# Designing a minibinder for a Vibrionaceae GNAT family N-acetyltransferase

The target is a GNAT family N-acetyltransferase from Vibrionaceae.

Target sequence: MILSSKRLSRDSDFLEFAKHYQSISGNTSNIEQLKSRTCVRAFYDSKGQMCAGYTVNCDHPLVYVADLPQHMEKHPLQYATDNIVEGGGLWVEQELSDFERGFVFIHASWEAYRMKKRYFMAGARNPKVAERQKYIYPKILFEGPTEKFDYVCMLYCRREYILCQIGLFVLRYWITQPIKKWLSNLKTATT

Starting binder sequence: MTREDLVLLMFEAHDTGSDADFERFVAAYRAASPEDRAWIREILGGFARPLFPNFPDLPLARELRREVFSDPAALARYERRR

Modelled complex:
Amino acid sequence: MILSSKRLSRDSDFLEFAKHYQSISGNTSNIEQLKSRTCVRAFYDSKGQMCAGYTVNCDHPLVYVADLPQHMEKHPLQYATDNIVEGGGLWVEQELSDFERGFVFIHASWEAYRMKKRYFMAGARNPKVAERQKYIYPKILFEGPTEKFDYVCMLYCRREYILCQIGLFVLRYWITQPIKKWLSNLKTATT
Amino acid sequence: MTREDLVLLMFEAHDTGSDADFERFVAAYRAASPEDRAWIREILGGFARPLFPNFPDLPLARELRREVFSDPAALARYERRR
Repeated sequence: MILSSKRLSRDSDFLEFAKHYQSISGNTSNIEQLKSRTCVRAFYDSKGQMCAGYTVNCDHPLVYVADLPQHMEKHPLQYATDNIVEGGGLWVEQELSDFERGFVFIHASWEAYRMKKRYFMAGARNPKVAERQKYIYPKILFEGPTEKFDYVCMLYCRREYILCQIGLFVLRYWITQPIKKWLSNLKTATT
Repeated sequence: MTREDLVLLMFEAHDTGSDADFERFVAAYRAASPEDRAWIREILGGFARPLFPNFPDLPLARELRREVFSDPAALARYERRR
């Protein structure tokens, strides 16, 4: 089923988003930080319950870039922050189907692409999340401790790569995974 | 041409290592204001890992390095980071 989506603007919706995000990721975010983002989007199931969400930000200050250490050597992209869109605040409830997960990820990727920034960045504050994100975004801007966090990994890609990622999400969630489930069900029925 | 455009041309030339990207950066660098050239030289000379590990050994790349690192001490710091 296709989820309904909403760009959030009400304080109560931001509070609900923050609760879900914290529950799934362990990260905290207050509503003022969420309201400062270019776009906060939530997805709702057929019962009207918020079940997924993401943020896309190219308004300053950039959240993940601002958390990087102010030491001797900076990555060149830190001098070109007007050309960056940050993805973050991504969370998805466990009960979503592969189709529904694919819809959220494709929607987030497309929204980041439409910002028309030359670079996309994603940050992780958990090494396990970072290892999964490195599989998606192989270029590393920074990895290590910061003044605020014991661990941060900042990953990036060119805007053109976002289109490739949308294609891979379509293939994975809307074609390959359904075929694998169909073949698995066929195998179980014959054995 | 903004400072950010200039930095991105520099970074993309480094990232791809292509002659075409490097020539675009050099052309933009030479057309930039004295203030913007000084600014990007500071990034290259004072902070950077070698920005040109993938640059081809072209006359333009050698010329730019000499222009950027006119101070022997600055050039020595850059070469130690390579």

All structures and binding outcomes here are predictions from modeled interfaces, not measurements.

## 1. Glu4Asp, Val7Met and Leu8Met

With these three replacements in the binder's first helix, predicted affinity decreases sharply. In the starting design, Glu4 hydrogen-bonds to the backbone of target Thr81, Asp82 and Asn83. Val7 rests on target Tyr79, and Leu8 sits among target Ala80, Asn83, Arg118 and Tyr119.

The variant has no reliable bound structure. The shorter aspartate may fall short of the target loop, and the flexible methionines may fit less well than branched side chains. The starting sequence remains the working design.

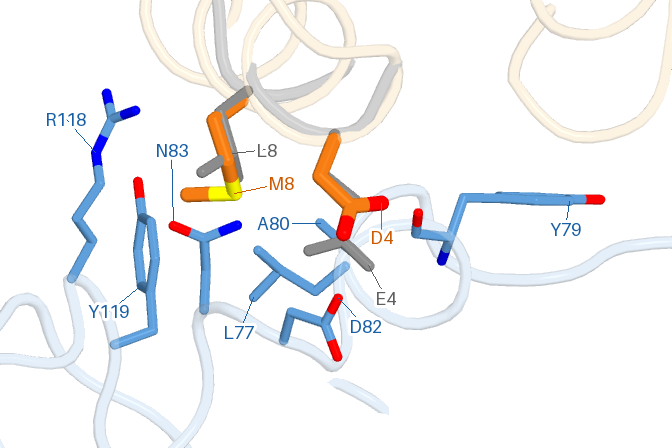
Glu4Asp and Leu8Met are laid onto the earlier pose near target Ala80, Asp82, Asn83 and Tyr119, with old side chains gray, new ones orange and target residues blue. The close-ups each come from a single predicted structure, whose polar contacts are dashed; some don't hold up in repeat predictions, and the text doesn't count them.

## 2. Glu4Phe, Phe11Glu and Glu12Gln

Predicted binding is weaker, and the working design stands. Its Phe11, in helix 1, nestles among target His75, Pro76, Leu77, Tyr119 and Tyr156. The neighboring Glu12 forms a salt bridge with target Arg118 and a hydrogen bond with target Tyr119.

The new contacts are uncertain, but the design puts a charge where a largely nonpolar patch is likely to resist it. It also removes the charge at position 12 and the polar side chain at position 4.

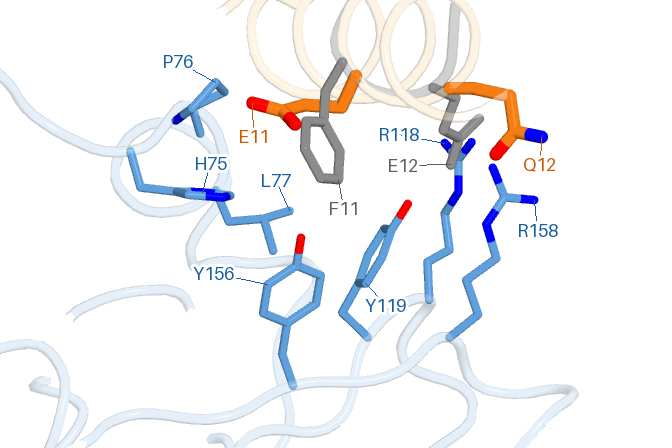
Phe11Glu and Glu12Gln are overlaid on the earlier pose beside target Leu77, Arg118, Tyr119 and Tyr156.

## 3. Leu8Tyr, Glu12Val, Trp39Leu and Ala48Tyr

This combination lowers predicted affinity and is set aside. In the working design's helix 3, Trp39 lies against target Tyr79, while Ala48 only grazes target Glu73. The variant cannot be placed with confidence. Valine cannot form the salt bridge of Glu12, tyrosine may crowd the space around position 8, and leucine offers target Tyr79 less surface than tryptophan does.

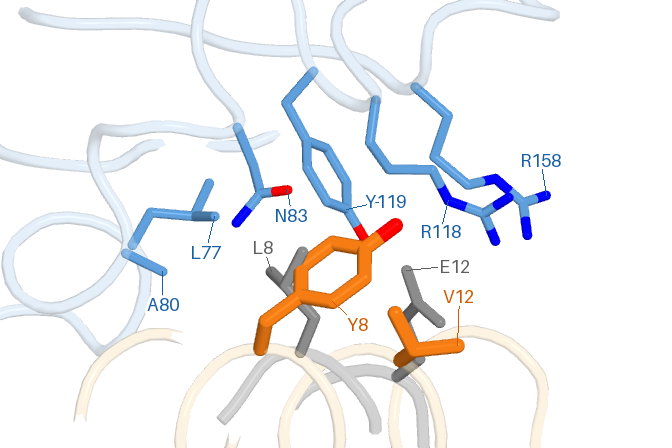
Leu8Tyr and Glu12Val appear with target Ala80, Asn83, Arg118 and Tyr119.

## 4. Leu8Asp, Glu12Val and Leu51Met

Predicted binding is much weaker, so none of these is kept. Leu51, in helix 3, makes only marginal contact with target Pro76, which points suspicion toward helix 1. No dependable pose emerges, but burying aspartate where Leu8 meets target Ala80 and Tyr119 would mean stripping water from a charge. Valine again removes the acidic partner of target Arg118.

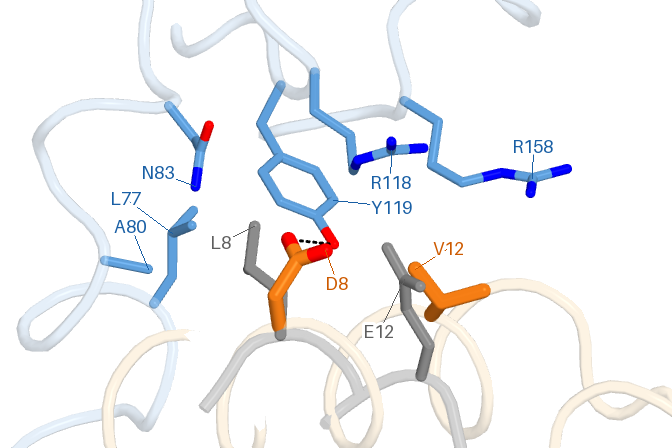
Leu8Asp and Glu12Val are shown near target Ala80, Asn83, Arg118 and Tyr119.

## 5. Glu4Val, Glu12Asp and Arg49Glu

Predicted affinity decreases, leaving the working design unchanged. Its Arg49, in helix 3, makes a backbone hydrogen bond to target Glu73, so glutamate here could bring like charges together. Valine cannot reproduce the side-chain hydrogen bonds of Glu4, and Asp12 has less reach toward target Arg118. With the new pose unresolved, these remain possible explanations.

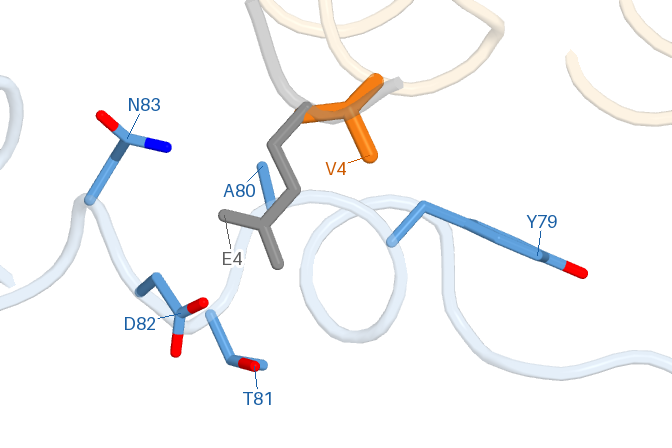
Glu4Val is shown beside the target segment from Tyr79 to Asn83.

## 6. Glu4Tyr, Phe11Ile and Phe47Ile

A large decrease in predicted affinity follows, and the design is dropped. Phe47, in helix 3, only brushes target Glu73 in the working design, whereas Glu4 and Phe11 are closely engaged. The model gives no trustworthy new contacts. Isoleucine keeps position 11 hydrophobic, but may lack the breadth to span the patch from target His75 to Tyr156.

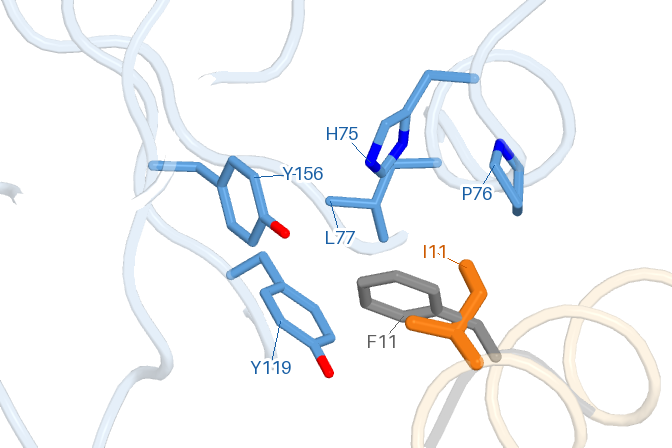
Phe11Ile is laid onto the earlier pose among target His75, Pro76, Leu77, Tyr119 and Tyr156.

## 7. Glu4Gln, Ile40Leu and Arg81Tyr

Predicted binding is stronger, and this becomes the working design. Glu4 holds a negative charge close to target Asp82. Glutamine has similar reach without the charge, and its amide can donate hydrogen bonds as well as accept them. It retains bonds to target Asn83 and to the backbone of target Thr81 and Asp82, and adds one to Asp82 itself, although the bond to the Asn83 backbone is lost.

In a loop at the binder's end, Tyr81 lies against target Met72 and Glu73, where arginine has no lasting contact. Position 40, in helix 3, engages the target in neither form. Relief of repulsion and added packing probably both help, but their shares cannot be separated.

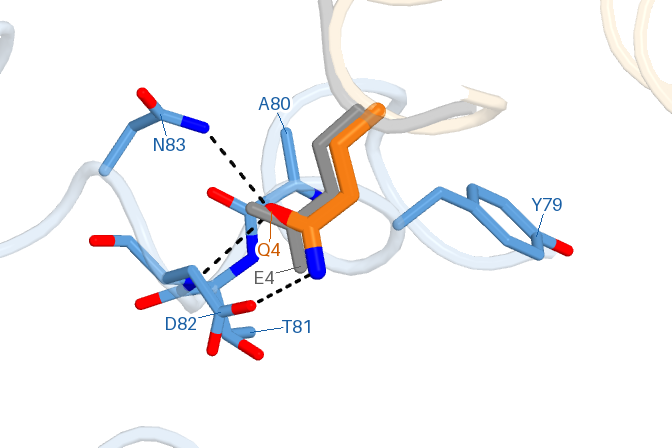
Glu4Gln appears with target Ala80, Thr81, Asp82 and Asn83.

## 8. Gln4Glu, Ile43Glu and Tyr81Arg

Against the new working design, predicted affinity falls steeply. Two replacements restore starting residues, giving up the neutral amide near target Asp82 and the ring against target Met72 and Glu73. The third puts a charge in helix 3, where Ile43 touches target Tyr79. Any of these could contribute to the loss of a well-defined pose, and none is retained.

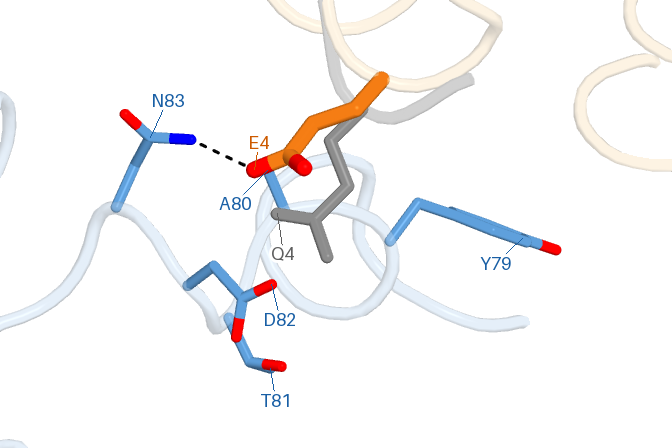
Gln4Glu is shown with target Tyr79, Ala80, Thr81, Asp82 and Asn83.

## 9. Gln4Glu, Glu12Leu and Phe55Gln

These replacements make predicted binding far weaker and are discarded. In the working design, Glu12 pairs with both Arg118 and Arg158 of the target and hydrogen-bonds to target Tyr119. A leucine side chain can do none of this, and Glu4 may renew the repulsion with target Asp82. The binder's loop residue Phe55 has no persistent target contact to lose. The variant's own placement is uncertain.

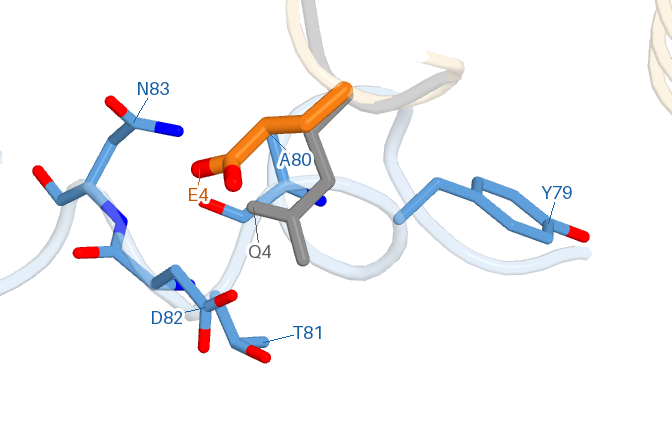
Gln4Glu is overlaid on the earlier pose near target Thr81, Asp82 and Asn83.

## 10. Asp15Glu, Arg49His, Pro50Lys and Glu79Arg

Predicted affinity increases, and all four replacements enter the working design. Position 15, in helix 1, forms a salt bridge with target Lys139 as either aspartate or glutamate. Positions 49 and 50 in helix 3 and position 79 in helix 5 have no stable target contact in either of the two designs.

The contacts therefore do not explain the gain. Glutamate might reach the lysine more comfortably, or removing proline might steady helix 3.

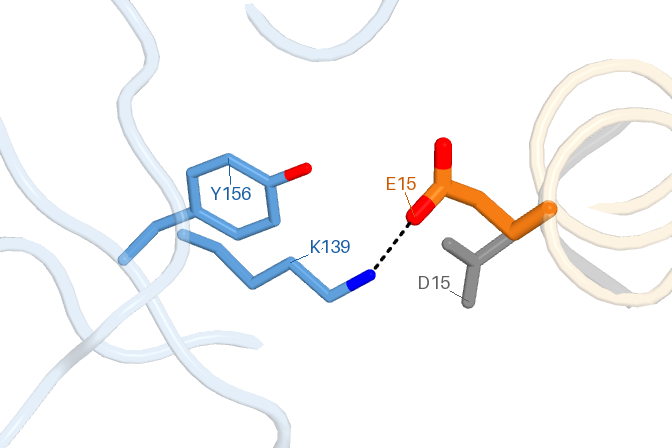
Asp15Glu appears beside target Lys139 and Tyr156.

## 11. Gln4Tyr, Phe11Tyr and Tyr81Lys

The result is much weaker predicted binding, and the working design stays. Three contact sites change together, and no convincing complex is modeled. Tyrosine is unlikely to match the hydrogen-bond geometry of Gln4 at target Thr81 to Asn83. Tyr11 adds a hydroxyl to a closely surrounded ring, and Lys81 removes the aromatic surface facing target Met72 and Glu73.

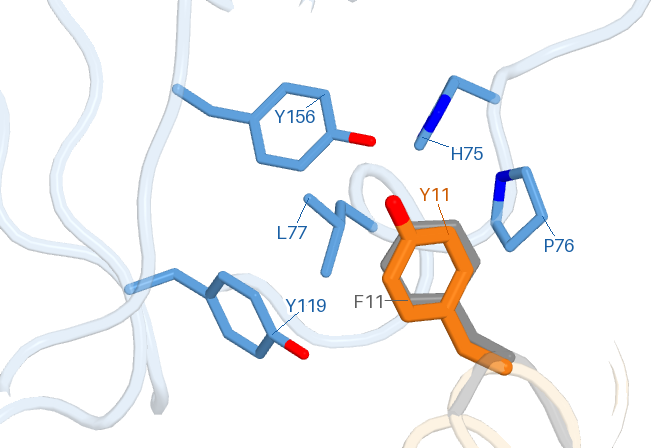
Phe11Tyr is laid onto the earlier pose among target His75, Pro76, Leu77, Tyr119 and Tyr156.

## 12. Leu8Trp, Trp39Val and Tyr81Leu

Predicted affinity decreases greatly, so the design is not adopted. All three new residues are hydrophobic, which suggests that size and shape matter too. Tryptophan may overfill the site of Leu8 among target Ala80, Asn83 and Tyr119, while Val39 may not reach target Tyr79. Leu81 lacks the ring that meets target Met72 and Glu73. There is no reliable pose to confirm these ideas.

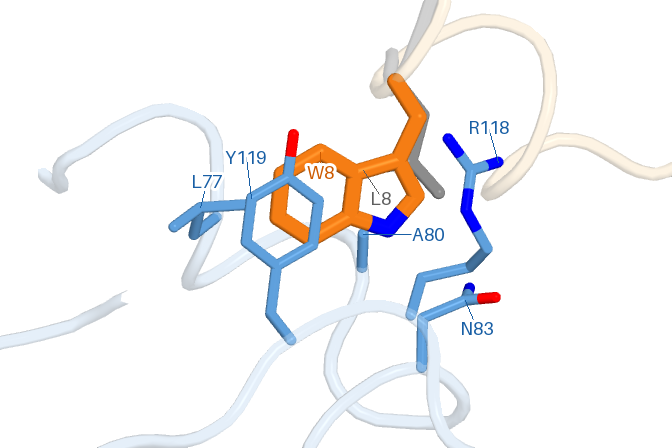
Leu8Trp is overlaid on the earlier pose near target Ala80, Asn83, Arg118 and Tyr119.

## 13. Glu12Asp, Glu15Asp, Leu51Phe and Tyr81Phe

Predicted binding weakens considerably, and these replacements are left behind. Both acids keep their charge but lose a methylene group, which may strain the salt bridges to target Arg118 and Lys139. Asp15 does reach that lysine in earlier designs, making Asp12 the likelier problem of the two. Leu51 has no regular target contact beforehand, and position 81 loses only a hydroxyl. Because the new pose is uncertain, their effects remain unknown.

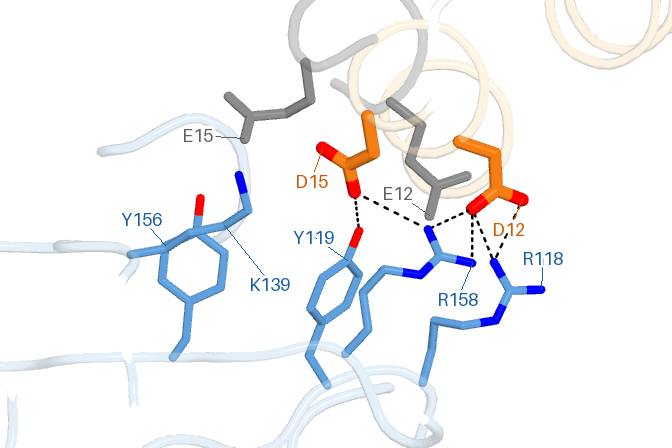
Glu12Asp and Glu15Asp are shown with target Arg118, Tyr119, Lys139 and Arg158.

## 14. Phe11Tyr, Glu12Gln, Phe47His and Tyr81His

Here predicted affinity decreases, and the working design is retained. Tyr11 gains hydrogen bonds to target His75 and Tyr156 but loses contact with target Tyr119. Gln12 touches target Arg158, giving up the salt bridge to Arg118 and the bond to Tyr119, while binder Glu15 picks up interactions with target Tyr119 and Arg158.

In the working design, Phe47 lies along target residues Glu73 to Pro76. His47 covers less of this stretch, although it bonds to the backbone of target Lys74. His81 has no lasting contact, binder Val7 and Met10 leave target Pro76, and binder Arg77 loses its bond to target Tyr79. The new polar interactions apparently do not repay these losses.

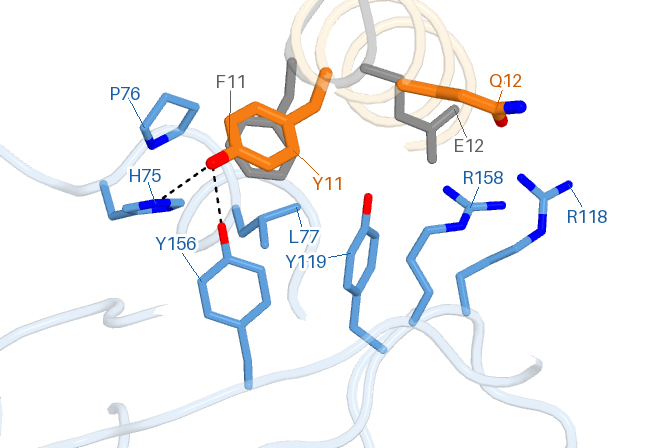
Phe11Tyr and Glu12Gln appear with target His75, Arg118, Tyr119, Tyr156 and Arg158.

## 15. Phe11Val, Phe47Thr and Tyr81Arg

Predicted binding is far weaker, and the design is rejected. Of the target patch surrounding Phe11, valine reaches only Leu77. Thr47 contacts only target Glu73, and Arg81 does not hold on to the target. Binder Val7 and Arg77 lose target Tyr79, and Glu12 loses its bond to target Tyr119.

Val7 gains contact with target Ala80, and Glu15 adds contacts with target Lys139 and Tyr156, but these seem a poor exchange for three aromatic rings.

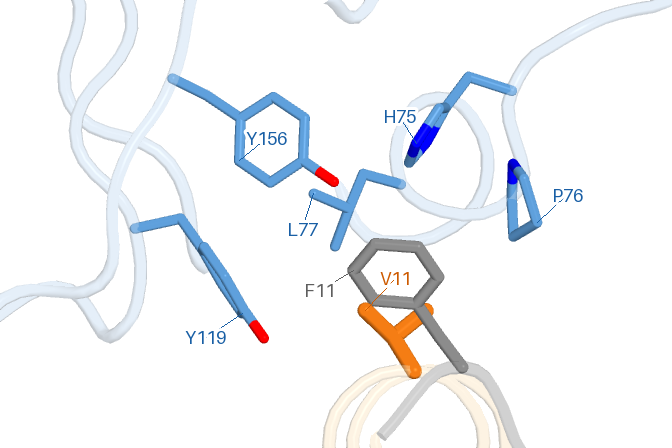
Phe11Val is shown among target His75, Pro76, Leu77, Tyr119 and Tyr156.

## 16. Gln4Glu, Met10Phe and Asp21Ala

Predicted affinity drops sharply, so the working design holds. Glu4 still reaches the target loop, but again places its charge near target Asp82 and loses the bond to the backbone of target Thr81. In helix 1, Phe10 fails to keep methionine's contact with target Pro76. Position 21, in helix 2, has no steady contact either way.

Elsewhere, Glu12 loses its bond to target Tyr119, and Tyr81 leaves target Met72. The result fits a preference for a neutral amide at position 4, without isolating it.

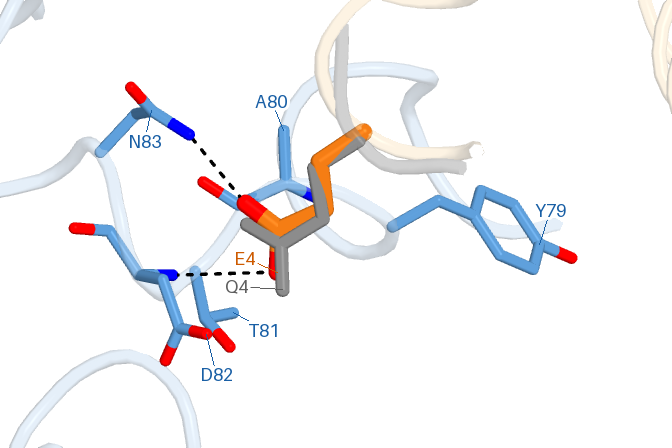
Gln4Glu appears beside target Tyr79, Ala80, Thr81, Asp82 and Asn83.

## 17. Glu35Ala, Asp57Asn and Phe69Leu

Stronger predicted binding makes this the working design. The replacements lie in helix 3, a loop and helix 4, respectively, and none contacts the target consistently before or after. Gln4 gains contact with target Tyr79, while Phe47 loses target Glu73 and His75.

These shifts do not clearly account for the gain. An indirect effect on the binder's fold, or from the removal of two negative charges, is possible.

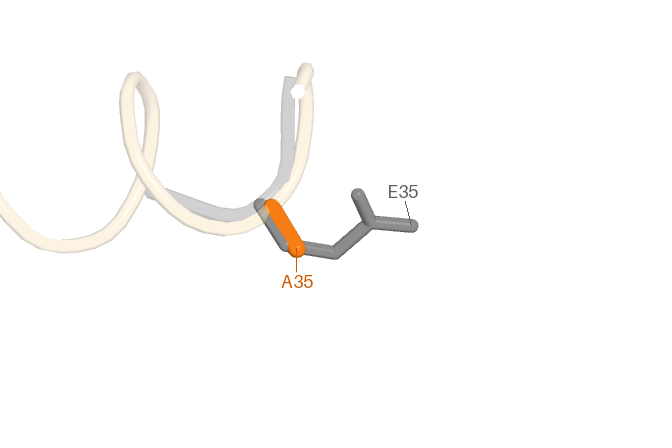
Glu35Ala is shown with no target residue close enough to be drawn.

## 18. Gln4Ile, Phe11Tyr and Tyr81Arg

Predicted binding becomes much weaker, and none of the three is carried forward. Isoleucine cannot supply the side-chain hydrogen bonds that Gln4 makes with target Thr81 to Asn83. Tyr11 may disturb the fit against target Tyr119, and Arg81 removes the ring resting on target Glu73. The variant's pose is too uncertain to distinguish these causes.

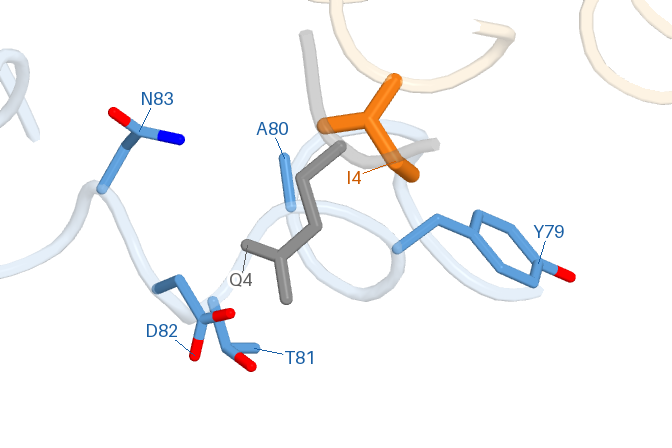
Gln4Ile is shown beside the target segment from Tyr79 to Asn83.

## The final design

Design 17 is the best overall, with far stronger predicted binding than the start. It carries Glu4Gln, Ile40Leu and Arg81Tyr from design 7; Asp15Glu, Arg49His, Pro50Lys and Glu79Arg from design 10; and its own Glu35Ala, Asp57Asn and Phe69Leu.

Final binder sequence: MTRQDLVLLMFEAHETGSDADFERFVAAYRAASPADRAWLREILGGFAHKLFPNFPNLPLARELRREVLSDPAALARYRRYR

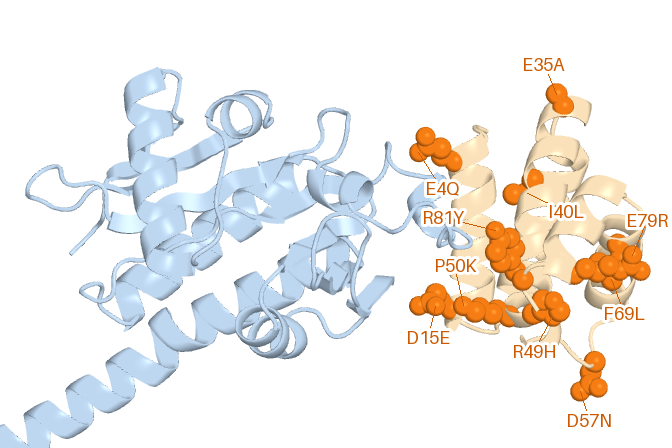
The final complex shows the target in pale blue and the binder in pale orange, with side chains that differ from the start as orange spheres.

## What this target wants from a binder

Every design changes several residues, so preferences at single positions are inferences. The predictions favor a hydrophobic face on helix 1, centered on Phe11 against target His75, Pro76, Leu77, Tyr119 and Tyr156. Medium-sized Leu8 fits beside target Ala80 and Tyr119, and Val7 and Met10 cover target Pro76.

Around this face, they favor polar side chains of suitable charge and length: neutral Gln4 for the target loop containing Asp82, Glu12 for target Arg118 and Tyr119, and an acid at position 15 for target Lys139.

Beyond helix 1, Trp39 and Ile43 supply nonpolar surface for target Tyr79, and Phe47 does so for target Pro76. Tyr81 rests on target Glu73, while Arg77 pairs with that glutamate and hydrogen-bonds to target Tyr79.

The predictions disfavor combinations that put an acid or a hydrophobic residue in place of Gln4, shorten or neutralize Glu12, enlarge Leu8, introduce charge at positions 8, 11 or 43, or replace the aromatic residues at 11, 39, 47 and 81, even with other rings.